User: Which surface does this nanobody cover on RPABC3, a subunit shared by eukaryotic RNA polymerases I, II and III?

Target sequence: MAGVLFEDIFNVKDMDPEGKKFDRVSRLHCESESFKMDLILDINSWLYPMELGDKFRLVLATTLREDGCPDSGEYNPMEHEGTRADSFEYVMYGKIYRIEGDEAHNEASRLSAYVSFGGLLMRLQGDANNLHGFEVDQHMYLLMKRLAF

Starting nanobody: QVQLVESGGGLVQAGDSLRLACAASGITSSKSAVGWFRQAPGKEREYIARIISSSGKTYYADSVKGRYTISRDNAKNTAYLQMNSLKPEDTANYYCAAVVMDPGLREVDPKEYWGQGTQVTVSS

Co-folded model of the target and the binder:
């Protein structure tokens, strides 16, 4: 998909396993359905409540433009017409600050990507082929929509 | 810019009801929530209730469930907190708060906004 770095459906397997650090933030531990990825994700649960067993679609994208063209710093009257975010319930903007080999596995092909969304952490971990295009200092949008299965 | 202004606080007797209002301006995104916290003397700020803008769904802290009701008037951009069966332990400074997400303005991360508070005092 144009402008999409990664996309999958995740299942919430655990929440706040070490207790809550902040009242309005929940740390989700999730597993993907398609690409066997492990996800740790902080969310503002005051705005976007989630529960154990919830499933959600996750899209990581470089741009909110549905055509995949880069967001510009210039005025563009078409940018207010509609974005990829219109189909999603929860959106954050962040930066990849670390990519490293997964110490829990003795395979060079498994990576962990760490992203900060204004202090909220994401760790996405799995086969390096599924993290193709992830680079340190790259910015991205995180988009979530809860699924009713 | 988001601005929150509380009103409706005051002195009441135990068992009375009181309705707080939070006039919220500058919120243009349906990806938002508005709600209430309170802080009693010598205690940390406590979550009370919130309403999710997109769904209208409401959530309550256990300490006030059944006694408080949050609602919203979209035409006035105002959230209301109806407080019934008030107890002396409900005495606190009540703060309106909002969390807003606006992807069209490149400030997509949830941002918190706070009012200045309104005092509620419940005498026995």
């Amino acid at each position: 998909m144009a402008g999409v770095l990664f996309e999958d459906i995740f299942n919430v397997k655990d929440m706040d396993p070490e207790g809550k650090k902040f009242d309005r933030v929940s740390r989700l531990h999730c597993e993907s359905e398609s690409f066997k990825m492990d996800l740790i994700l902080d969310i503002n649960s005051w705005l976007y409540p989630m529960e154990l067993g919830d499933k959600f679609r996750l899209v990581l994208a470089t741009t909110l433009r549905e055509d995949g063209c880069p967001d510009s710093g210039e005025y563009n009257p078409m940018e207010h017409e509609g974005t990829r975010a219109d189909s999603f319930e929860y959106v954050m903007y962040g930066k990849i600050y670390r990519i490293e080999g997964d110490e829990a596995h003795n395979e060079a092909s498994r990576l962990s990507a760490y992203v900060s969304f204004g202090g909220l952490l994401m760790r996405l971990q799995g086969d390096a082929n599924n993290l193709h295009g992830f680079e340190v200092d790259q910015h991205m949008y995180l988009l979530m929509k809860r699924l009713a299965f | 810019q988001v601005q929150l202004v509380e009103s409706g606080g005051g002195l009441v007797q135990a068992g009375d009801s009181l309705r707080l209002a939070c006039a919220a301006s500058g919120i243009t995104s349906s990806k938002s929530a508005v709600g209430w916290f309170r802080q009693a003397p010598g205690k940390e700020r406590e979550y009370i209730a919130r309403i999710i803008s997109s769904s209208g769904k409401t959530y309550y802290a256990d300490s006030v469930k059944g006694r408080y009701t949050i609602s919203r008037d979209n035409a006035k951009n105002t959230a209301y907190l109806q407080m019934n069966s008030l107890k002396p332990e409900d005495t606190a400074n009540y703060y309106c708060a909002a969390v807003v997400m606006d992807p069209g303005l490149r400030e997509v991360d949830p941002k918190e906004y706070w009012g200045q508070g309104t005092q509620v005092t419940v005498s026995s």

Reply: It covers the target loop carrying W46 and L47 and the strand from E89 to Y93, with charged R24 and D71 at the margins. Every structure and outcome here is computed, with no binding measured. Numbering runs sequentially along each chain, not by an antibody scheme. All mutations are in the binder, and each design is compared with the parent sequence, the best so far.

User: What does K31R do?

Reply: It is computed to be about neutral, so the parent sequence stays. In CDR1, the binder's K31 hydrogen-bonds to the target's F88 backbone and rests against E89. Arginine, also long and positive, keeps both contacts and reaches the A85 backbone too, without evident benefit.

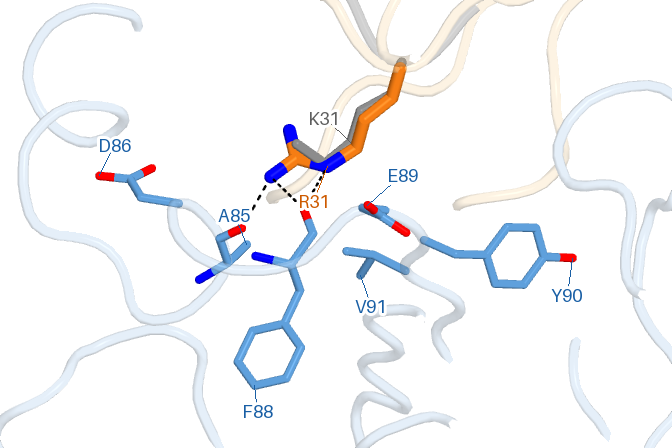
K31R near target A85, F88 and E89, with the old side chain gray, the new one orange and target residues blue. Dashes in these pictures mark polar contacts in a single prediction; the discussion ignores those that don't recur across predictions.

User: How does G35A+I52Q fare?

Reply: The pair is computed to be strongly unfavorable and is dropped. G35 in CDR1 grazes target W46, while I52 in CDR2 brushes W46 and L47. The design has no reliable placement, so its contacts are unknown. Added bulk or polarity beside this hydrophobic patch could be responsible.

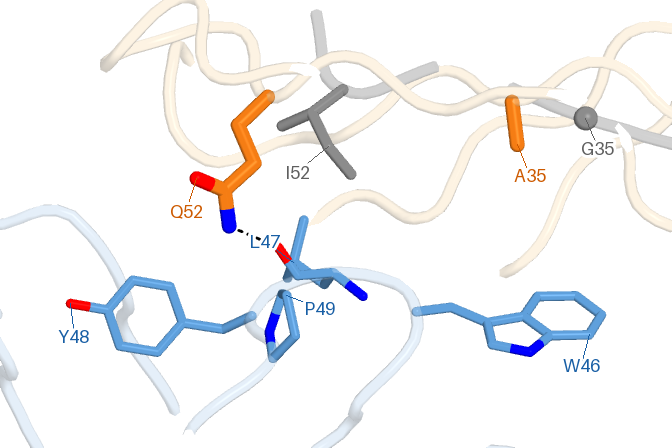
G35A+I52Q beside target W46, L47 and P49.

User: And S32F+A33V?

Reply: This is computed to be unfavorable, and the parent sequence stands. In CDR1, S32 only skims target L47, but A33 nestles against W46 and L47. Both side chains grow and the docking becomes uncertain, perhaps through crowding.

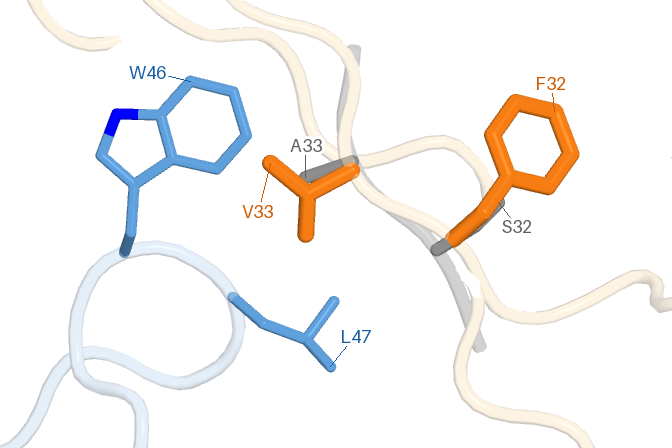
S32F+A33V overlaid on the parent pose, near target W46 and L47.

User: What about I52N+R106M+D109L+E112H?

Reply: The combination is computed to be very unfavorable and is discarded, with no dependable pose. Besides making I52 polar, it removes CDR3's charged contacts: R106 pairs with target D71 and hydrogen-bonds to Y141, D109 bonds to the Y93 backbone, and E112 pairs with R24. No single loss can be blamed.

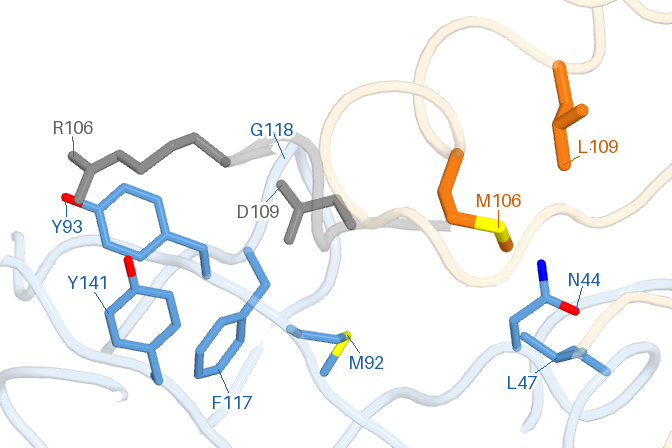
R106M and D109L overlaid on the parent pose, near target M92, Y93 and Y141.

User: What comes of A33P+V34Y+R50H+I52A?

Reply: It is computed to be highly unfavorable and is not kept. All these binder positions border target W46, and R50 in CDR2 both lies against it and hydrogen-bonds to the S45 and W46 backbone. Reshaping so much of that cradle plausibly explains why no clear pose emerges.

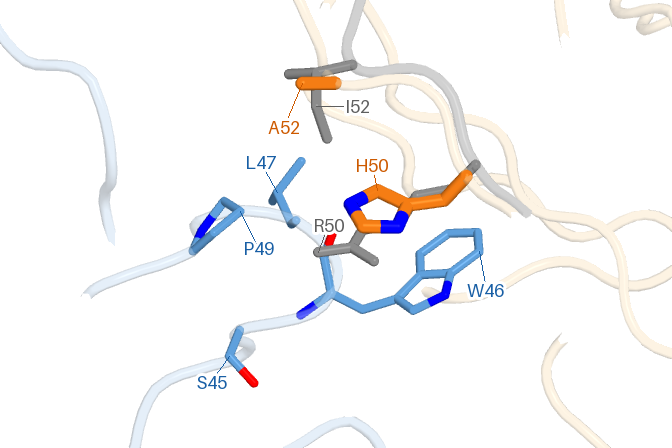
R50H and I52A overlaid on the parent pose, near target S45, W46 and L47.

User: What does R50T do alone?

Reply: R50T is computed to be unfavorable, so arginine stays. The pose becomes unreliable. Threonine is probably too short to reach the target's S45 and W46 backbone or to cover the tryptophan as arginine does.

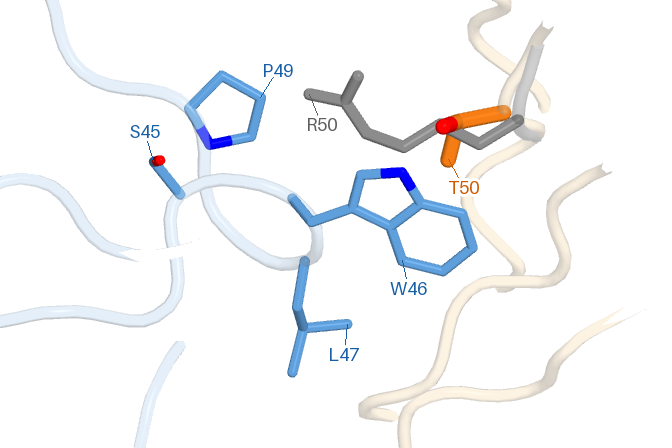
R50T overlaid on the parent pose, near target S45 and W46.

User: How about S32G+G35E+D109P+E112G?

Reply: These are computed to be strongly unfavorable together and are set aside. G35E puts a charge near target W46, while D109P and E112G remove the side chains that engage the target's Y93 backbone and R24. Glycine and proline also alter loop flexibility. Any of this could underlie the uncertain docking.

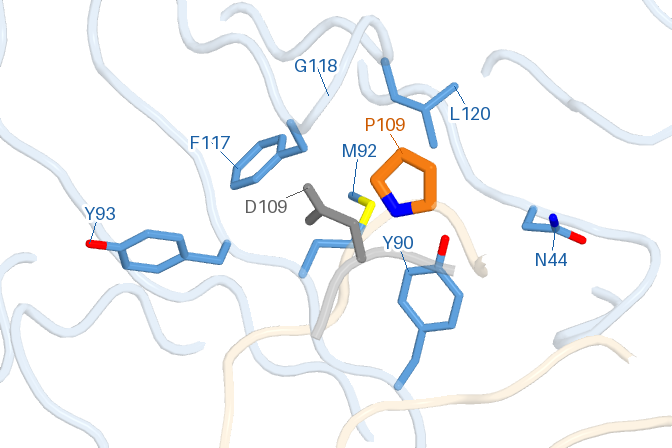
D109P overlaid on the parent pose, near target M92 and Y93.

User: And A33L+R106V+V108I+P110V?

Reply: The design is computed to be very unfavorable, leaving the parent sequence unchanged. In CDR3, V108 sits against target V91, M92, Y93 and Y141, and P110 against N44, Y90 and M92. Their replacements remain hydrophobic, but the design also enlarges A33 and removes R106's charge. Without a trustworthy pose, the cause stays open.

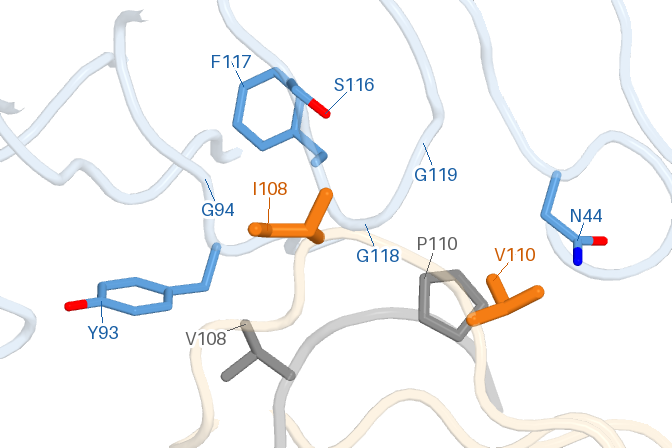
V108I and P110V overlaid on the parent pose, near target N44 and Y93.

User: What happens with L105V+P110I?

Reply: This pair is computed to be favorable and enters the parent sequence. CDR3 position 105 has no consistent target contact before or after. I110 keeps proline's contacts with target N44 and Y90 but loses M92. The binder's K31 gains a hydrogen bond to the target's A85 backbone, while D109 loses its bond to Y93. That trade does not clearly explain the gain.

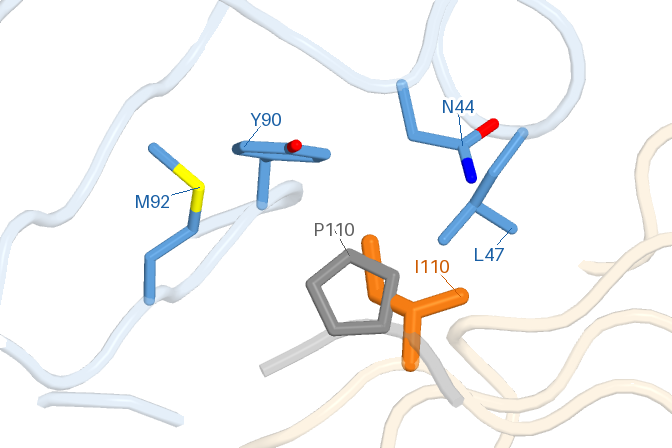
P110I beside target N44, Y90 and M92.

User: What does A33V+V34I do?

Reply: It is computed to be sharply unfavorable and is dropped. A33 touches target W46 and L47, whereas V34 hardly reaches W46. Both mutations add bulk to CDR1, which may be why the model cannot settle on a placement.

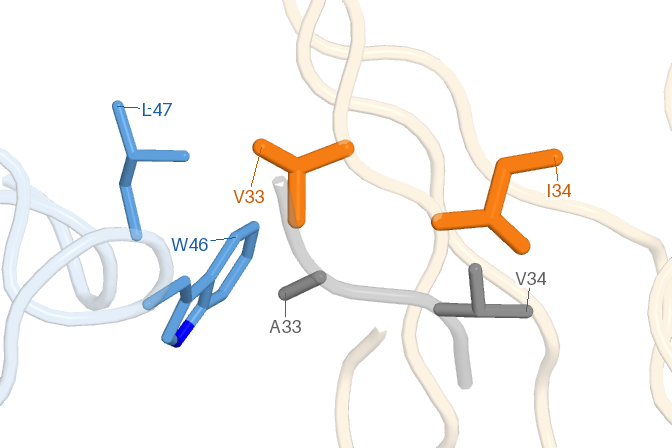
A33V+V34I beside target W46 and L47.

User: And A33V by itself?

Reply: Alone, it is also computed to be strongly unfavorable, so alanine remains. The pose is again uncertain. In this parent sequence, a branched side chain seems to fit poorly where alanine meets target W46 and L47.

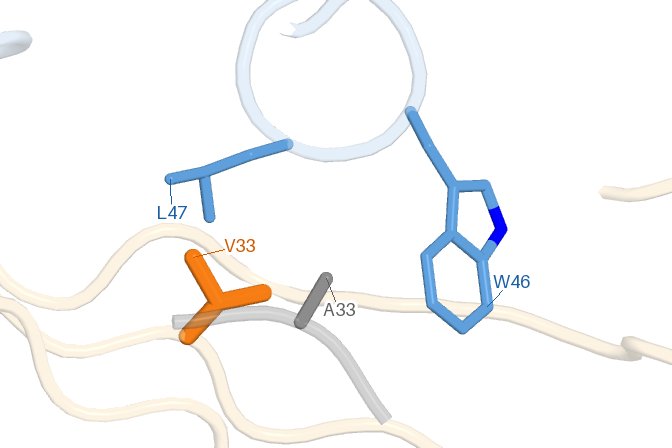
A33V beside target W46 and L47.

User: How does S55D+P103D turn out?

Reply: The pair is computed to be favorable and is carried forward. Position 55 in CDR2 has no stable target contact either way. In CDR3, D103 keeps proline's contact with target A85 and adds V91, while K31 loses its bond to the A85 backbone. Neither aspartate forms a salt bridge, so the contacts leave the gain largely unexplained.

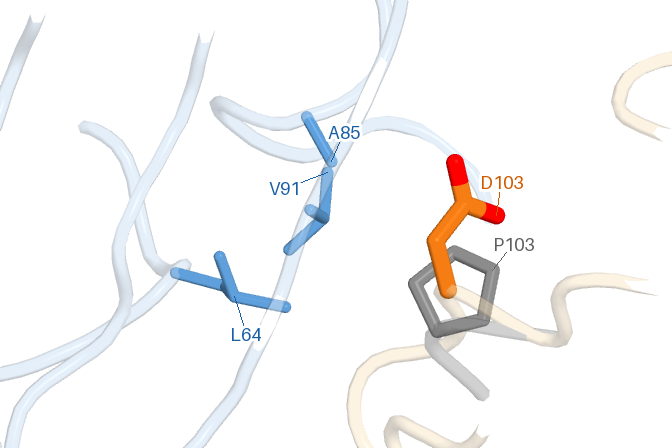
P103D near target L64, A85 and V91.

User: What about M101L?

Reply: Leucine is computed to be favorable and joins the parent sequence. In CDR3, M101 lies against target L47, Y90 and V91. L101 keeps Y90 and V91 but gives up L47, and K31 regains its bond to the target's A85 backbone. A shorter, less flexible hydrophobic side chain may sit more neatly against the strand.

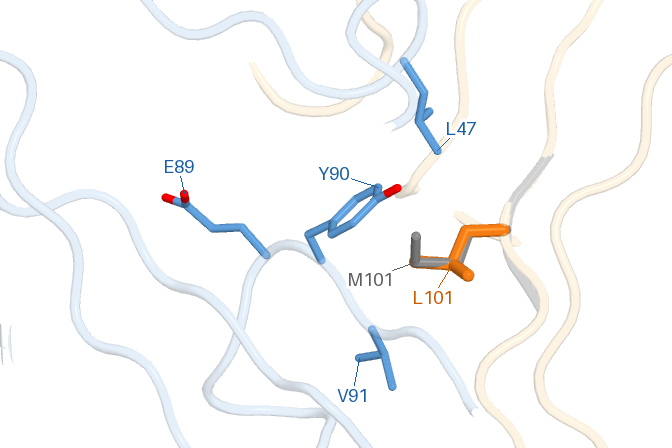
M101L beside target L47, Y90 and V91.

User: And K31Y+G35M+Y59L+L101V?

Reply: That set is computed to be highly unfavorable and is not retained. It replaces the lysine bonding to the target's A85 and F88 backbone, adds bulk near W46, removes the CDR2 ring lying on P49, and shortens the residue against Y90 and V91. No convincing pose results, and the effects cannot be separated.

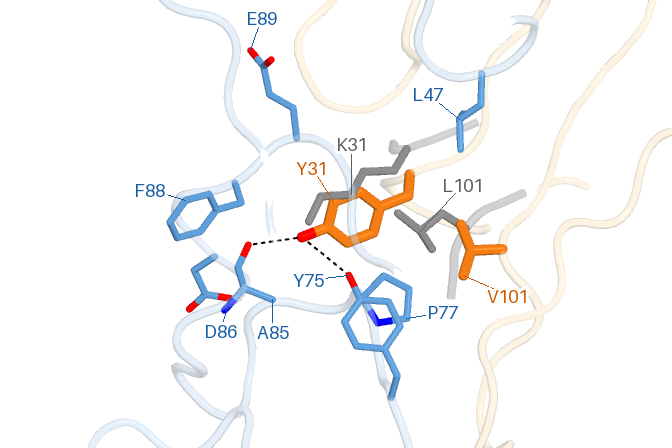
K31Y and L101V near target L47, A85, F88 and E89.

User: What does K31R+S32Y+A33V+D103V do?

Reply: Together they are computed to be favorable, and all pass into the parent sequence. R31 keeps lysine's contacts, Y32 loses serine's faint touch on target L47, V33 only brushes W46 and L47, and V103 keeps V91 but leaves A85.

Elsewhere, binder D55 gains a salt bridge with target R146, L101 trades V91 for L47, and V105 meets D71, while V99 loses L47 and R106 loses Y75. This suggests a small shift in seating that accommodates valine at 33, though no single mutation can take the credit.

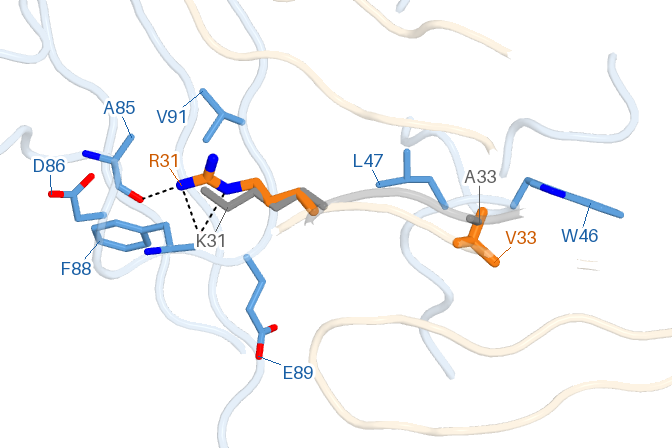
K31R and A33V near target W46, L47, F88 and E89.

User: How does D109T fare?

Reply: It is computed to be favorable and is adopted. In this parent sequence, D109 in CDR3 has no lasting target contact, and threonine makes none either, so the contacts offer no explanation. Shedding an unpaired charge is one possibility.

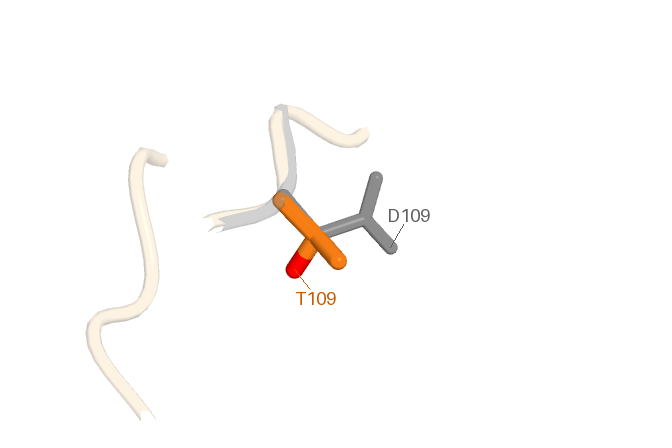
D109T, with no target residue close enough to be drawn.

User: What about Y59P+E112R?

Reply: The pair is computed to be strongly unfavorable and is dropped, with no reliable pose. Y59P removes the ring resting on target P49, and E112R replaces a salt bridge to target R24 with a like charge. Repulsion is plausible, but proline could also distort the binder's backbone.

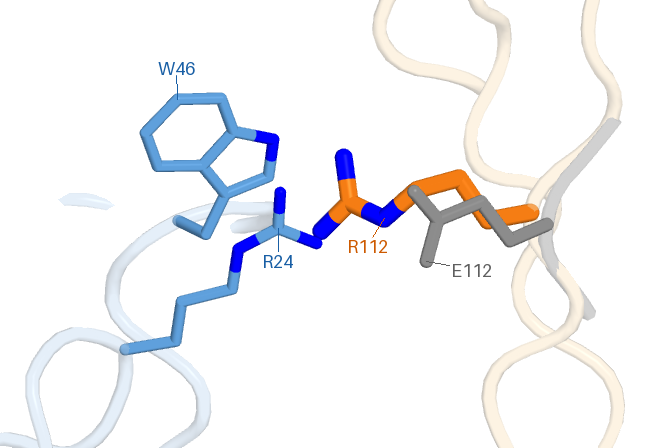
E112R overlaid on the parent pose, near target R24 and W46.

User: Which design is best overall, and what does this target want?

Reply: The best carries K31R+S32Y+A33V+S55D+M101L+P103V+L105V+D109T+P110I. It is computed to be far more favorable than the start, with a confidently predicted interface.

Final sequence: QVQLVESGGGLVQAGDSLRLACAASGITSSRYVVGWFRQAPGKEREYIARIISSDGKTYYADSVKGRYTISRDNAKNTAYLQMNSLKPEDTANYYCAAVVLDVGVREVTIKEYWGQGTQVTVSS

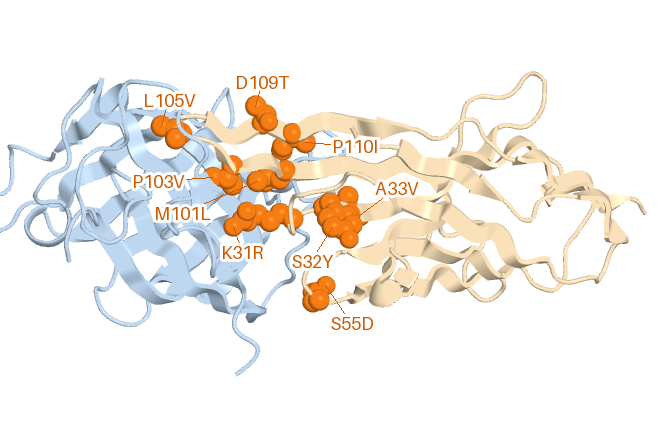
The whole final complex, with the target pale blue, the binder pale orange and side chains that differ from the start as orange spheres.

The predictions favor surrounding target W46 with the binder's F37, Y47, R50 and V99, with long, positive R50 also bonding to the target backbone. They favor aliphatic CDR3 side chains: L101 against target L47 and Y90, V103 and V108 along V91 to Y93, and I110 against N44. Binder Y59 and I52 cover target P49.

At the margins, the favored designs have lysine or arginine at 31 for the target's A85 and F88 backbone, glutamate at 112 for R24, and aspartate at 55, which pairs with R146 in the final model despite like-charged binder K57 nearby. Threonine is preferred to aspartate at 109 once its contact is gone.

The predictions argue against shortening R50 and against enlarging A33 alone, since valine is tolerated there only alongside other changes. Replacing G35, I52, Y59, R106 or E112 also looks risky, although that evidence comes entirely from combined mutations.